The target was a Barstar (barnase inhibitor) domain-containing protein from Streptomycetaceae.

Target sequence: MTATTVLDLQGVTTKSAFMERCAEQLRLPGWFGRNWDALYDCLTDLPDPERGGLRLVVRGWRDFAAAEPGEWRTARRVLAEAEAFHDPAVLPLRVVLEEPTNDPS

Starting minibinder sequence: SKIEKIAKKALDVYKKYDKKVKDIKIEDFDPPKSYPNEDPDNYEIYVWRLRNEGLIIRIFENLDKGDYEVEVKRRIEVVLEFDEDGDIISISIR

Folding the sequences together gives this model.
């Protein structure tokens, strides 16, 4: 069974806060420089073979997407590129962008 | 280049402790990539990846001090075979 980890972005509205959440919640190495190249590099090494890979649930991202739409676009690209780097038949990374539970339609 | 020489030496040292990759050469890796990484330290990071073996070499060039740190790591897969009673009958690493 593939391990699940949550990246909780509740209240995140800046790139700096986003990177800090990544460092803390994904337990990124101490050398992580909080930039997109470093995040991609870390994500290519993140899935754990002993747990059959990684399912990464990105939760609460709407505040960041609204406050920094360009940075959110970059974050999605980096996540998608890291997901595509991994061969799902060997060691998957699967990124799930969780929809908000409260939809004020 | 100096960076490639360091990577080769690091690989040679690592191979003493991981015989699964004893025949691997730096030339077998994907072309290396590098990027700046300025926080917490002012590094240029060089990365070699060998996807089939899950082997990664990272060289951290400290641009302020002019010295180098090197990480060599390998991710492995353990395959277990069980019989119909749930007992293990084989263990393999790849």
């Amino acid at each position: 069974m593939t391990a699940t980890t949550v990246l909780d972005l509740q209240g995140v509205t800046t790139k700096s806060a986003f990177m800090e959440r990544c460092a803390e919640q994904l337990r990124l190495p101490g050398w992580f420089g909080r930039n997109w190249d470093a995040l991609y590099d870390c994500l290519t090494d993140l899935p754990d073979p002993e747990r059959g890979g990684l399912r990464l649930v990105v939760r609460g991202w709407r505040d960041f997407a609204a406050a920094e739409p360009g940075e959110w676009r970059t974050a999605r690209r980096v996540l998608a590129e890291a997901e595509a780097f991994h061969d799902p038949a060997v060691l998957p990374l699967r990124v799930v962008l969780e929809e908000p539970t409260n939809d004020p339609s | 280049s100096k960076i490639e020489k360091i990577a080769k030496k690091a690989l040679d040292v690592y191979k003493k402790y991981d015989k699964k990759v004893k025949d691997i050469k730096i030339e077998d890796f994907d072309p290396p990539k590098s990027y700046p990484n300025e926080d917490p330290d002012n590094y240029e990071i060089y990365v070699w990846r060998l996807r089939n073996e899950g082997l990664i070499i990272r060289i951290f060039e400290n641009l302020d001090k002019g010295d180098y740190e090197v990480e060599v790591k390998r991710r492995i897969e353990v395959v277990l075979e069980f019989d119909e009673d749930g007992d293990i009958i084989s263990i393999s690493i790849r």

Every structure and binding outcome described here came from computational prediction, not from measurement.

The first mutant carried K73Y, in the binder's fourth strand. The starting design, which served as the baseline, could not be placed reliably on the target, so K73 had no identifiable partners. Think of K73Y as a downgrade to predicted binding. The mutant could not be placed reliably either, leaving no contacts to explain the result, and the lysine stayed.

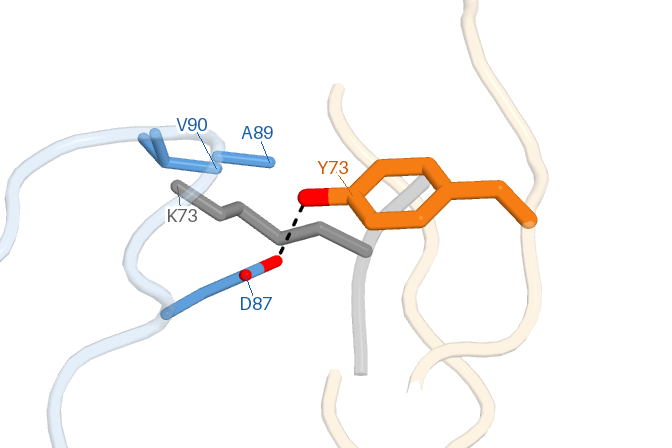
Binder substitution K73Y near target D87, A89 and V90, with the old side chain in gray, the new one in orange and target residues in blue. These views use one predicted model apiece and draw its polar contacts as dashes; a bond that most other predictions lack is treated as absent in the text.

R49E reversed a charge in the binder's second strand, where the arginine's contacts were likewise unknown. The model indicated impaired binding to the target, and the baseline stood. The binding mode remained unresolved, although an added negative charge may have been a poor match for this acidic target.

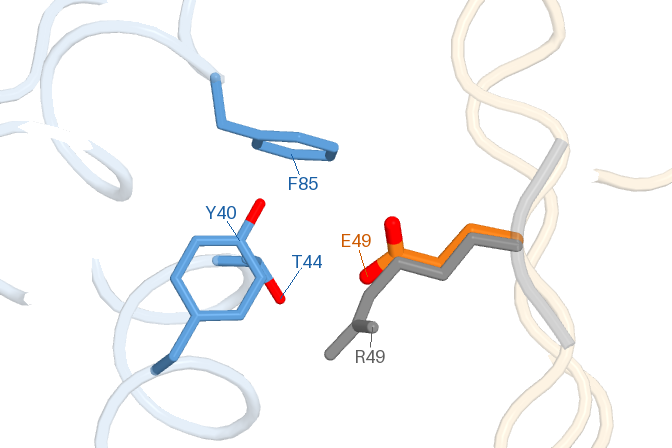
Binder substitution R49E, shown with target Y40, T44 and F85.

R75N replaced a binder loop arginine, also without assignable contacts, with a shorter, neutral amide. This mutant was flagged as probably far tighter than the baseline, and R75N was carried forward. The binder now took up a defined position, with N75 just grazing target E50. So faint a contact did not explain so large a change.

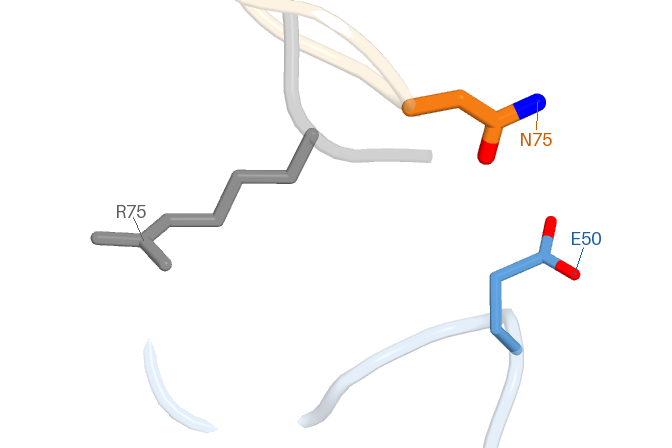
Binder substitution R75N, shown with target E50.

Next door in the same loop, R74Y replaced an arginine that had no consistent contact with the target. Predicted affinity was roughly maintained, and the baseline kept R74. The tyrosine found no regular partner either, suggesting that this side chain lay outside the working interface.

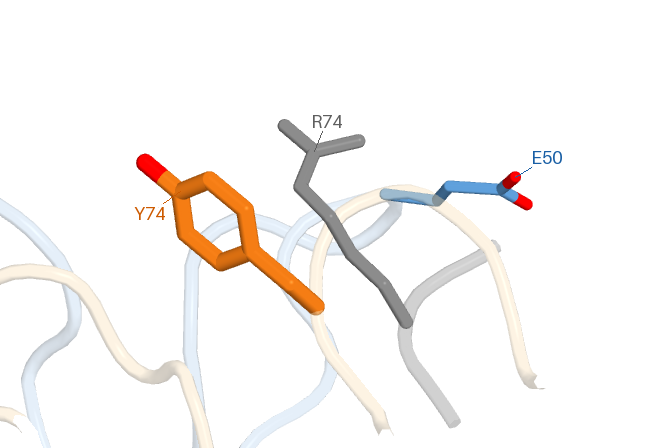
Binder substitution R74Y, with target E50 in view.

N37D altered the binder's first strand, where the asparagine hydrogen-bonded to target N35 and to the backbone of target W31 and G33. Think of N37D as a major downgrade to modelled binding. The mutant had no dependable placement and was set aside. Aspartate has nearly the shape of asparagine, but its charged side chain cannot donate hydrogen bonds, so it probably could not satisfy the target's backbone carbonyls.

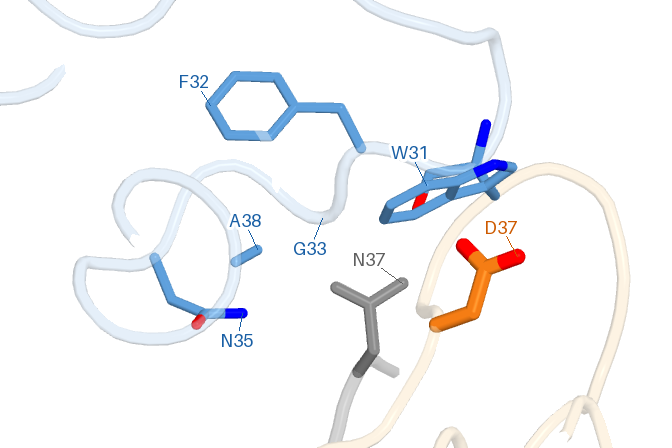
Binder substitution N37D beside target W31, F32, G33, N35 and A38.

G54W put tryptophan in place of a binder loop glycine that made no lasting target contact. The model reported severely impaired binding, and the glycine was retained. No well-defined complex emerged. Glycine allows backbone angles that other residues disfavor and takes up little room, so the bulky ring may have distorted the loop or crowded the approach to the target.

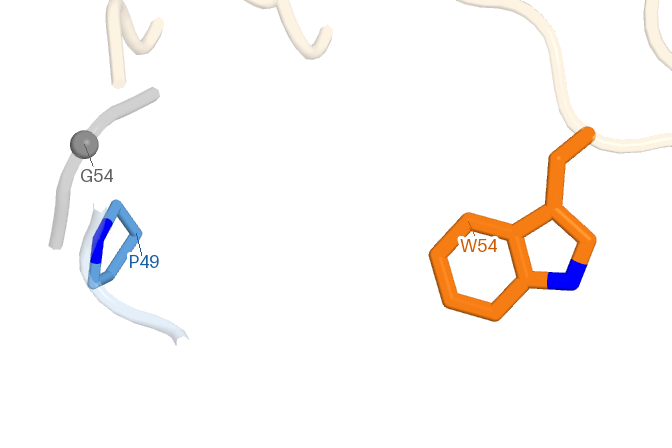
Binder substitution G54W, shown with target P49.

N37L exchanged the binder amide that bonded to target W31, G33 and N35 for a hydrophobic group of similar size. The prediction flagged it as probably far looser than the baseline, which was kept. The binder's position became uncertain. Leucine has no side-chain hydrogen-bonding groups, so filling the space was apparently no substitute for the polar network.

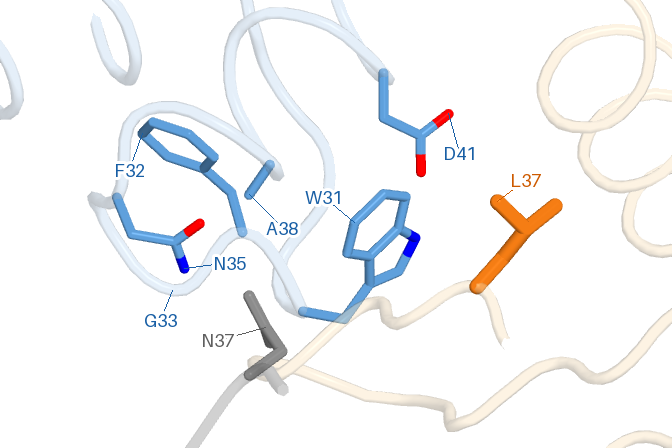
Binder substitution N37L among target W31, F32, G33, N35, A38 and D41.

K33Y changed a lysine in the binder's first strand that had no regular partner on the target. Computed affinity improved, and K33Y joined R75N in the baseline. The new tyrosine rested against target Y40. Its ring probably buried surface that the flexible, charged lysine had left open, extending the interface without sacrificing an existing contact.

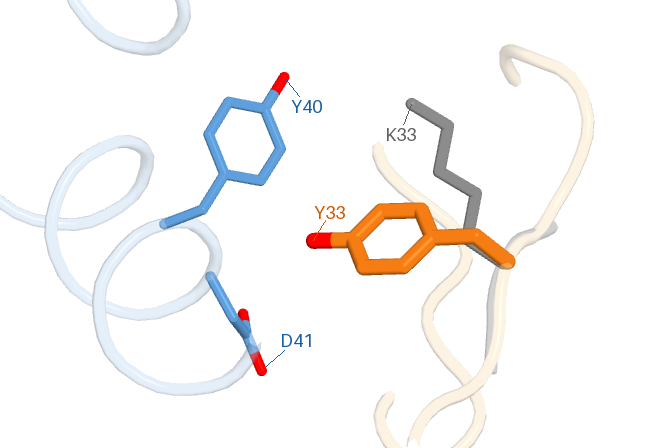
Binder substitution K33Y, shown with target Y40 and D41.

K73S shortened the binder's fourth-strand lysine, which in this baseline formed a salt bridge with target D45. Think of K73S as a steep downgrade to expected binding. The mutant lacked a settled binding mode and was dropped. Serine has neither the reach nor the charge of lysine, making the lost salt bridge a likely cause; the earlier tyrosine had also removed that charge.

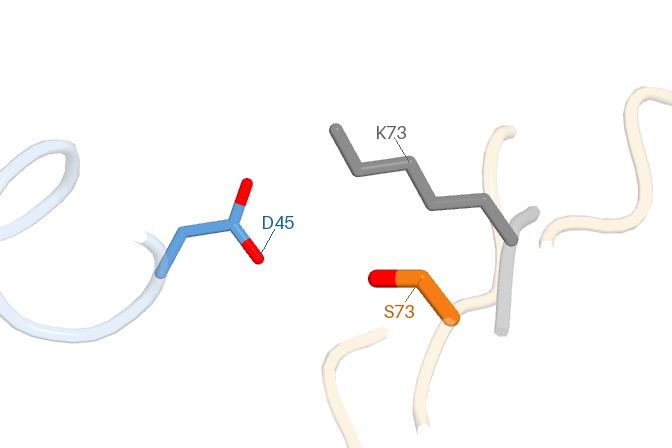
Binder substitution K73S, shown with target D45.

N37S placed a small hydroxyl side chain where the binder's asparagine bonded to target W31, G33 and N35. The model returned greatly impaired binding, so N37 remained. The serine made no persistent contact. New packing appeared elsewhere, with binder Y33 and V47 against target D41 and binder E38 against target G33, but evidently did not compensate. Serine was probably too short to span the partners that the amide had linked.

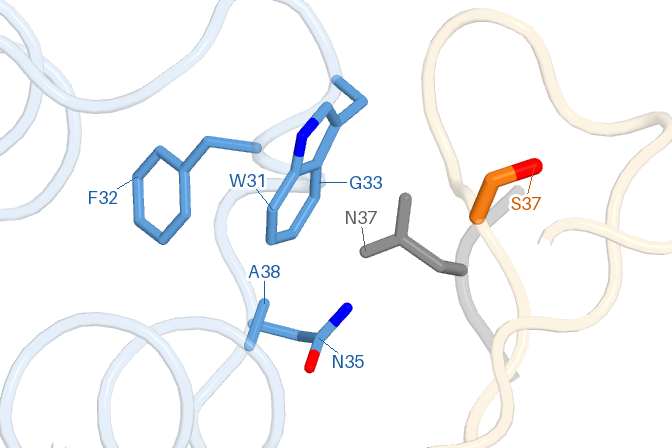
Binder substitution N37S beside target W31, F32, G33, N35 and A38.

I56V trimmed one carbon from an isoleucine in the binder's third strand that lightly brushed target D41. It was flagged as probably much tighter than the baseline in the model, and was carried forward with K33Y and R75N. The valine made only a glancing contact with target D45, which did not account for the gain. A smaller side chain that still favored a strand may have let its neighbors settle more comfortably.

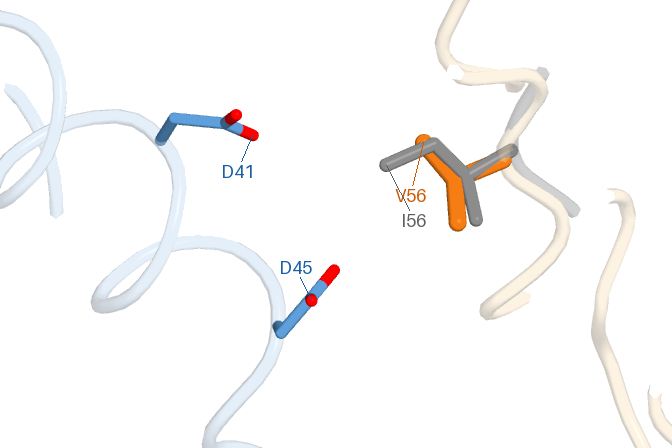
Binder substitution I56V, shown with target D41 and D45.

I45W enlarged a residue in the binder's second strand that lay against target W31. Predicted affinity worsened sharply, and the isoleucine was kept. The mutant could not be positioned with any certainty. Isoleucine probably already filled the space beside the target's tryptophan, leaving too little room for a second large ring system.

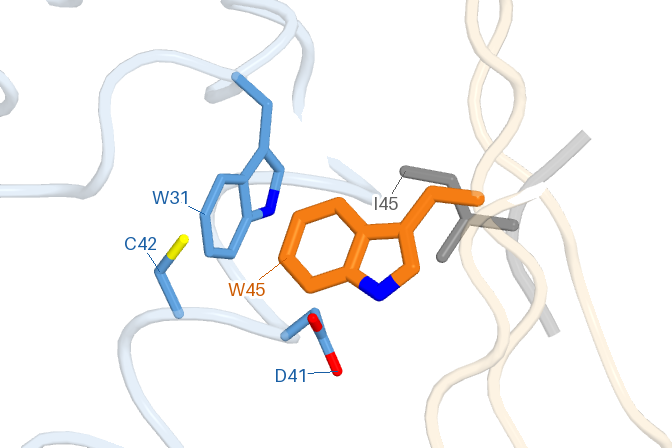
Binder substitution I45W, shown with target W31, D41 and C42.

E53K reversed the charge of a binder loop glutamate that only skimmed target P49 and L91. Think of E53K as a large downgrade to predicted binding; it was not adopted. The lysine had no stable contact, binder D30 lost its packing against target F85, and binder N52 lost its backbone hydrogen bond with target H86. The substitution seemed to act indirectly, perhaps by changing how the loop sat.

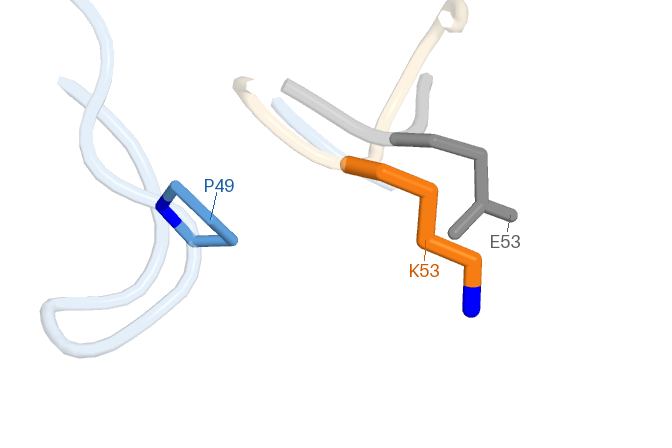
Binder substitution E53K, shown with target P49.

N37D was then tried on the baseline that included Y33 and V56, where binder N37 still bonded to target N35 and the backbone of W31 and G33. The model again gave severely impaired binding, and the baseline held. No reliable placement was found, suggesting that the gains elsewhere had not made the amide's hydrogen-bond donor dispensable.

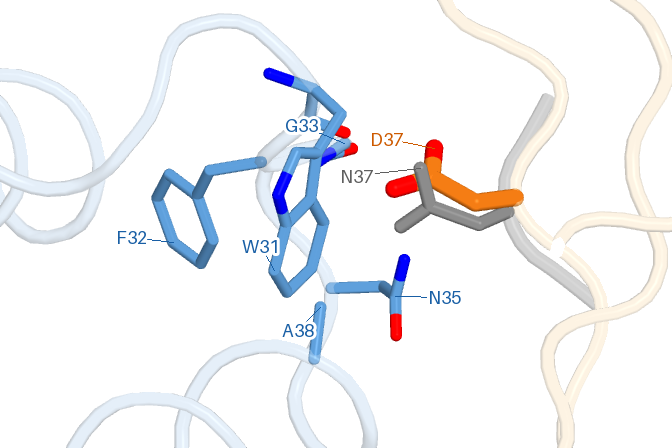
Binder substitution N37D, with target W31, F32, G33, N35 and A38 in view.

R58H changed an arginine in the binder's third strand that packed against target W31 and D41 and formed salt bridges with D41 and D45. The prediction flagged it as probably indistinguishable from the baseline, so R58 stayed. Histidine preserved the packing and hydrogen-bonded to target D41, while binder R49 gained packing against target D45. These contacts may have offset the lost salt bridges.

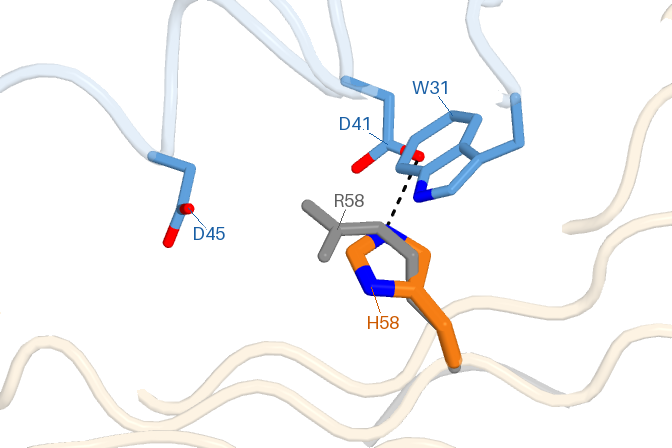
Binder substitution R58H, shown with target W31, D41 and D45.

N52H altered a binder loop asparagine that made a backbone hydrogen bond with target H86, bonded to the backbone of target D87 and leaned on target V90. Modelled affinity worsened greatly, and the mutant was set aside. The histidine held no steady contact, and the binder shifted on the target. Binder Y33 gained a hydrogen bond to target D37, but binder N37 lost its bond to target N35, and binder D30 and P40 lost their packing against target F85 and W31, respectively. The ring probably could not reproduce the amide's fit, with effects that spread across the interface.

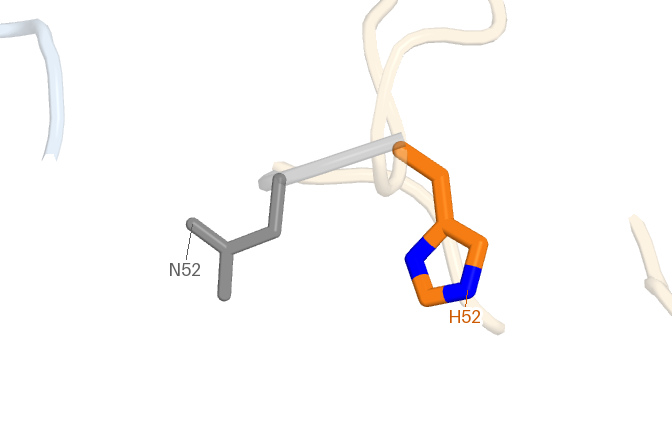
Binder substitution N52H, with no target residue near enough to be drawn.

D39S replaced a binder loop aspartate that made only faint contact with target W31, F32 and G33. Think of D39S as a heavy downgrade to computed binding. The complex became poorly defined, and D39 was retained. Its slight contacts did not explain the loss, though the aspartate may have helped shape the stretch carrying binder N37 and P40.

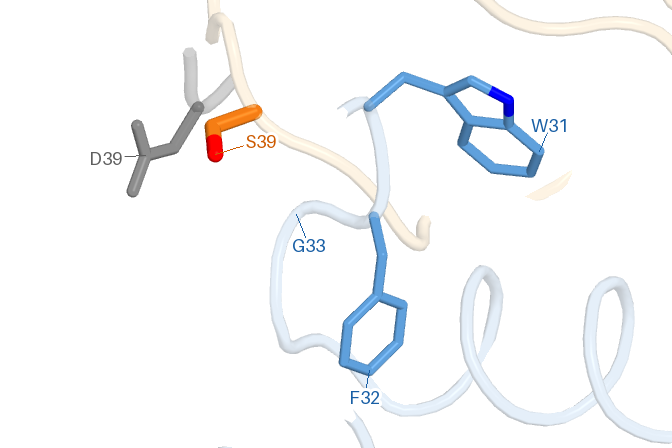
Binder substitution D39S, shown with target W31, F32 and G33.

R58P put proline at the binder strand position where arginine contacted target W31, D41 and D45. The model pointed to strongly impaired binding, and the baseline was unchanged. The mutant had no trustworthy placement. Since histidine had been tolerated, lost charge alone was an unlikely cause. Proline lacks a backbone NH and restricts the chain, so it probably disturbed the strand as well as removing the packing.

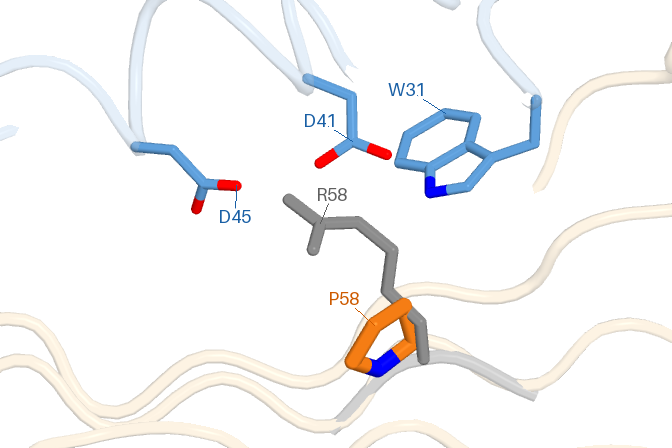
Binder substitution R58P, shown with target W31, D41 and D45.

N52I introduced a branched hydrophobic residue where the binder's asparagine engaged target H86, D87 and V90. Expected affinity fell steeply, and N52 stayed. No clear binding mode was obtained. As with histidine, the likely problem was the loss of a compact amide that suited both the loop's shape and the target's backbone.

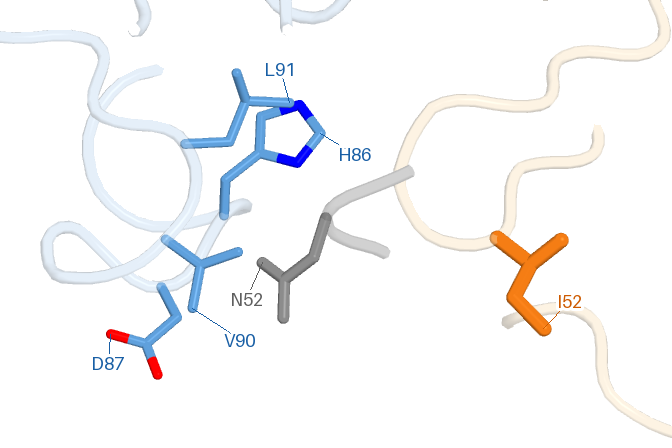
Binder substitution N52I among target H86, D87, V90 and L91.

The best design overall combined K33Y, I56V and R75N. It was predicted to bind far better than the starting design, with a confidently modelled interface.

Final minibinder sequence: SKIEKIAKKALDVYKKYDKKVKDIKIEDFDPPYSYPNEDPDNYEIYVWRLRNEGLVIRIFENLDKGDYEVEVKRNIEVVLEFDEDGDIISISIR

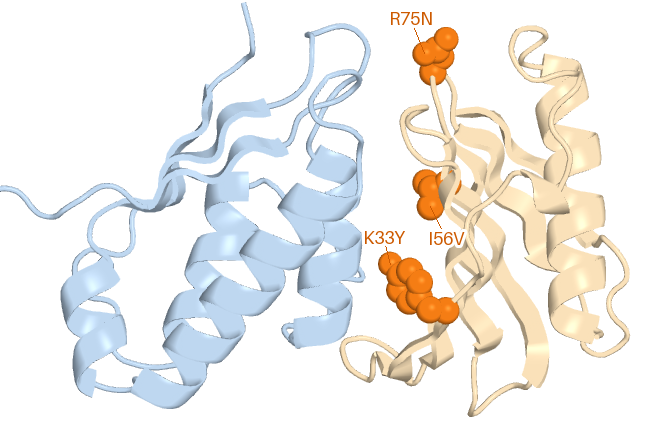
The whole final complex, with the target in pale blue, the binder in pale orange and the side chains that differ from the start as orange spheres.

Taken together, the predictions favored a binder that anchored to two target loops through asparagines. Binder N37 bonded to target W31, G33 and N35, while binder N52 engaged target H86, D87 and V90, and every replacement tried at either position was very costly. Between these anchors, the acidic helix bearing target D41 and D45 was met by the long, positive side chains of binder R49, R58 and K73. Histidine was an acceptable alternative at 58, where it kept the packing and offered a hydrogen bond.

The predictions also favored covering the target's aromatic residues. Binder P40, I45, R58 and F60 gathered around target W31, and binder D30, R49 and R51 lay against target F85. Tyrosine at binder position 33 reached target Y40, while binder Y35 packed along target D37, A38 and D41. Several of these binder positions were never varied, so their roles rested on the modelled structure alone. At the margins, valine was preferred at binder position 56 and asparagine at 75, for reasons the contacts left open.

The predictions argued against removing the binder's positive charge at 73 or reversing it at 49, against tryptophan at 45, and against proline in the strand at 58. They also favored keeping binder loop residues D39, E53 and G54, where the substitutions tried cost much predicted affinity even though the original residues made little or no contact with the target.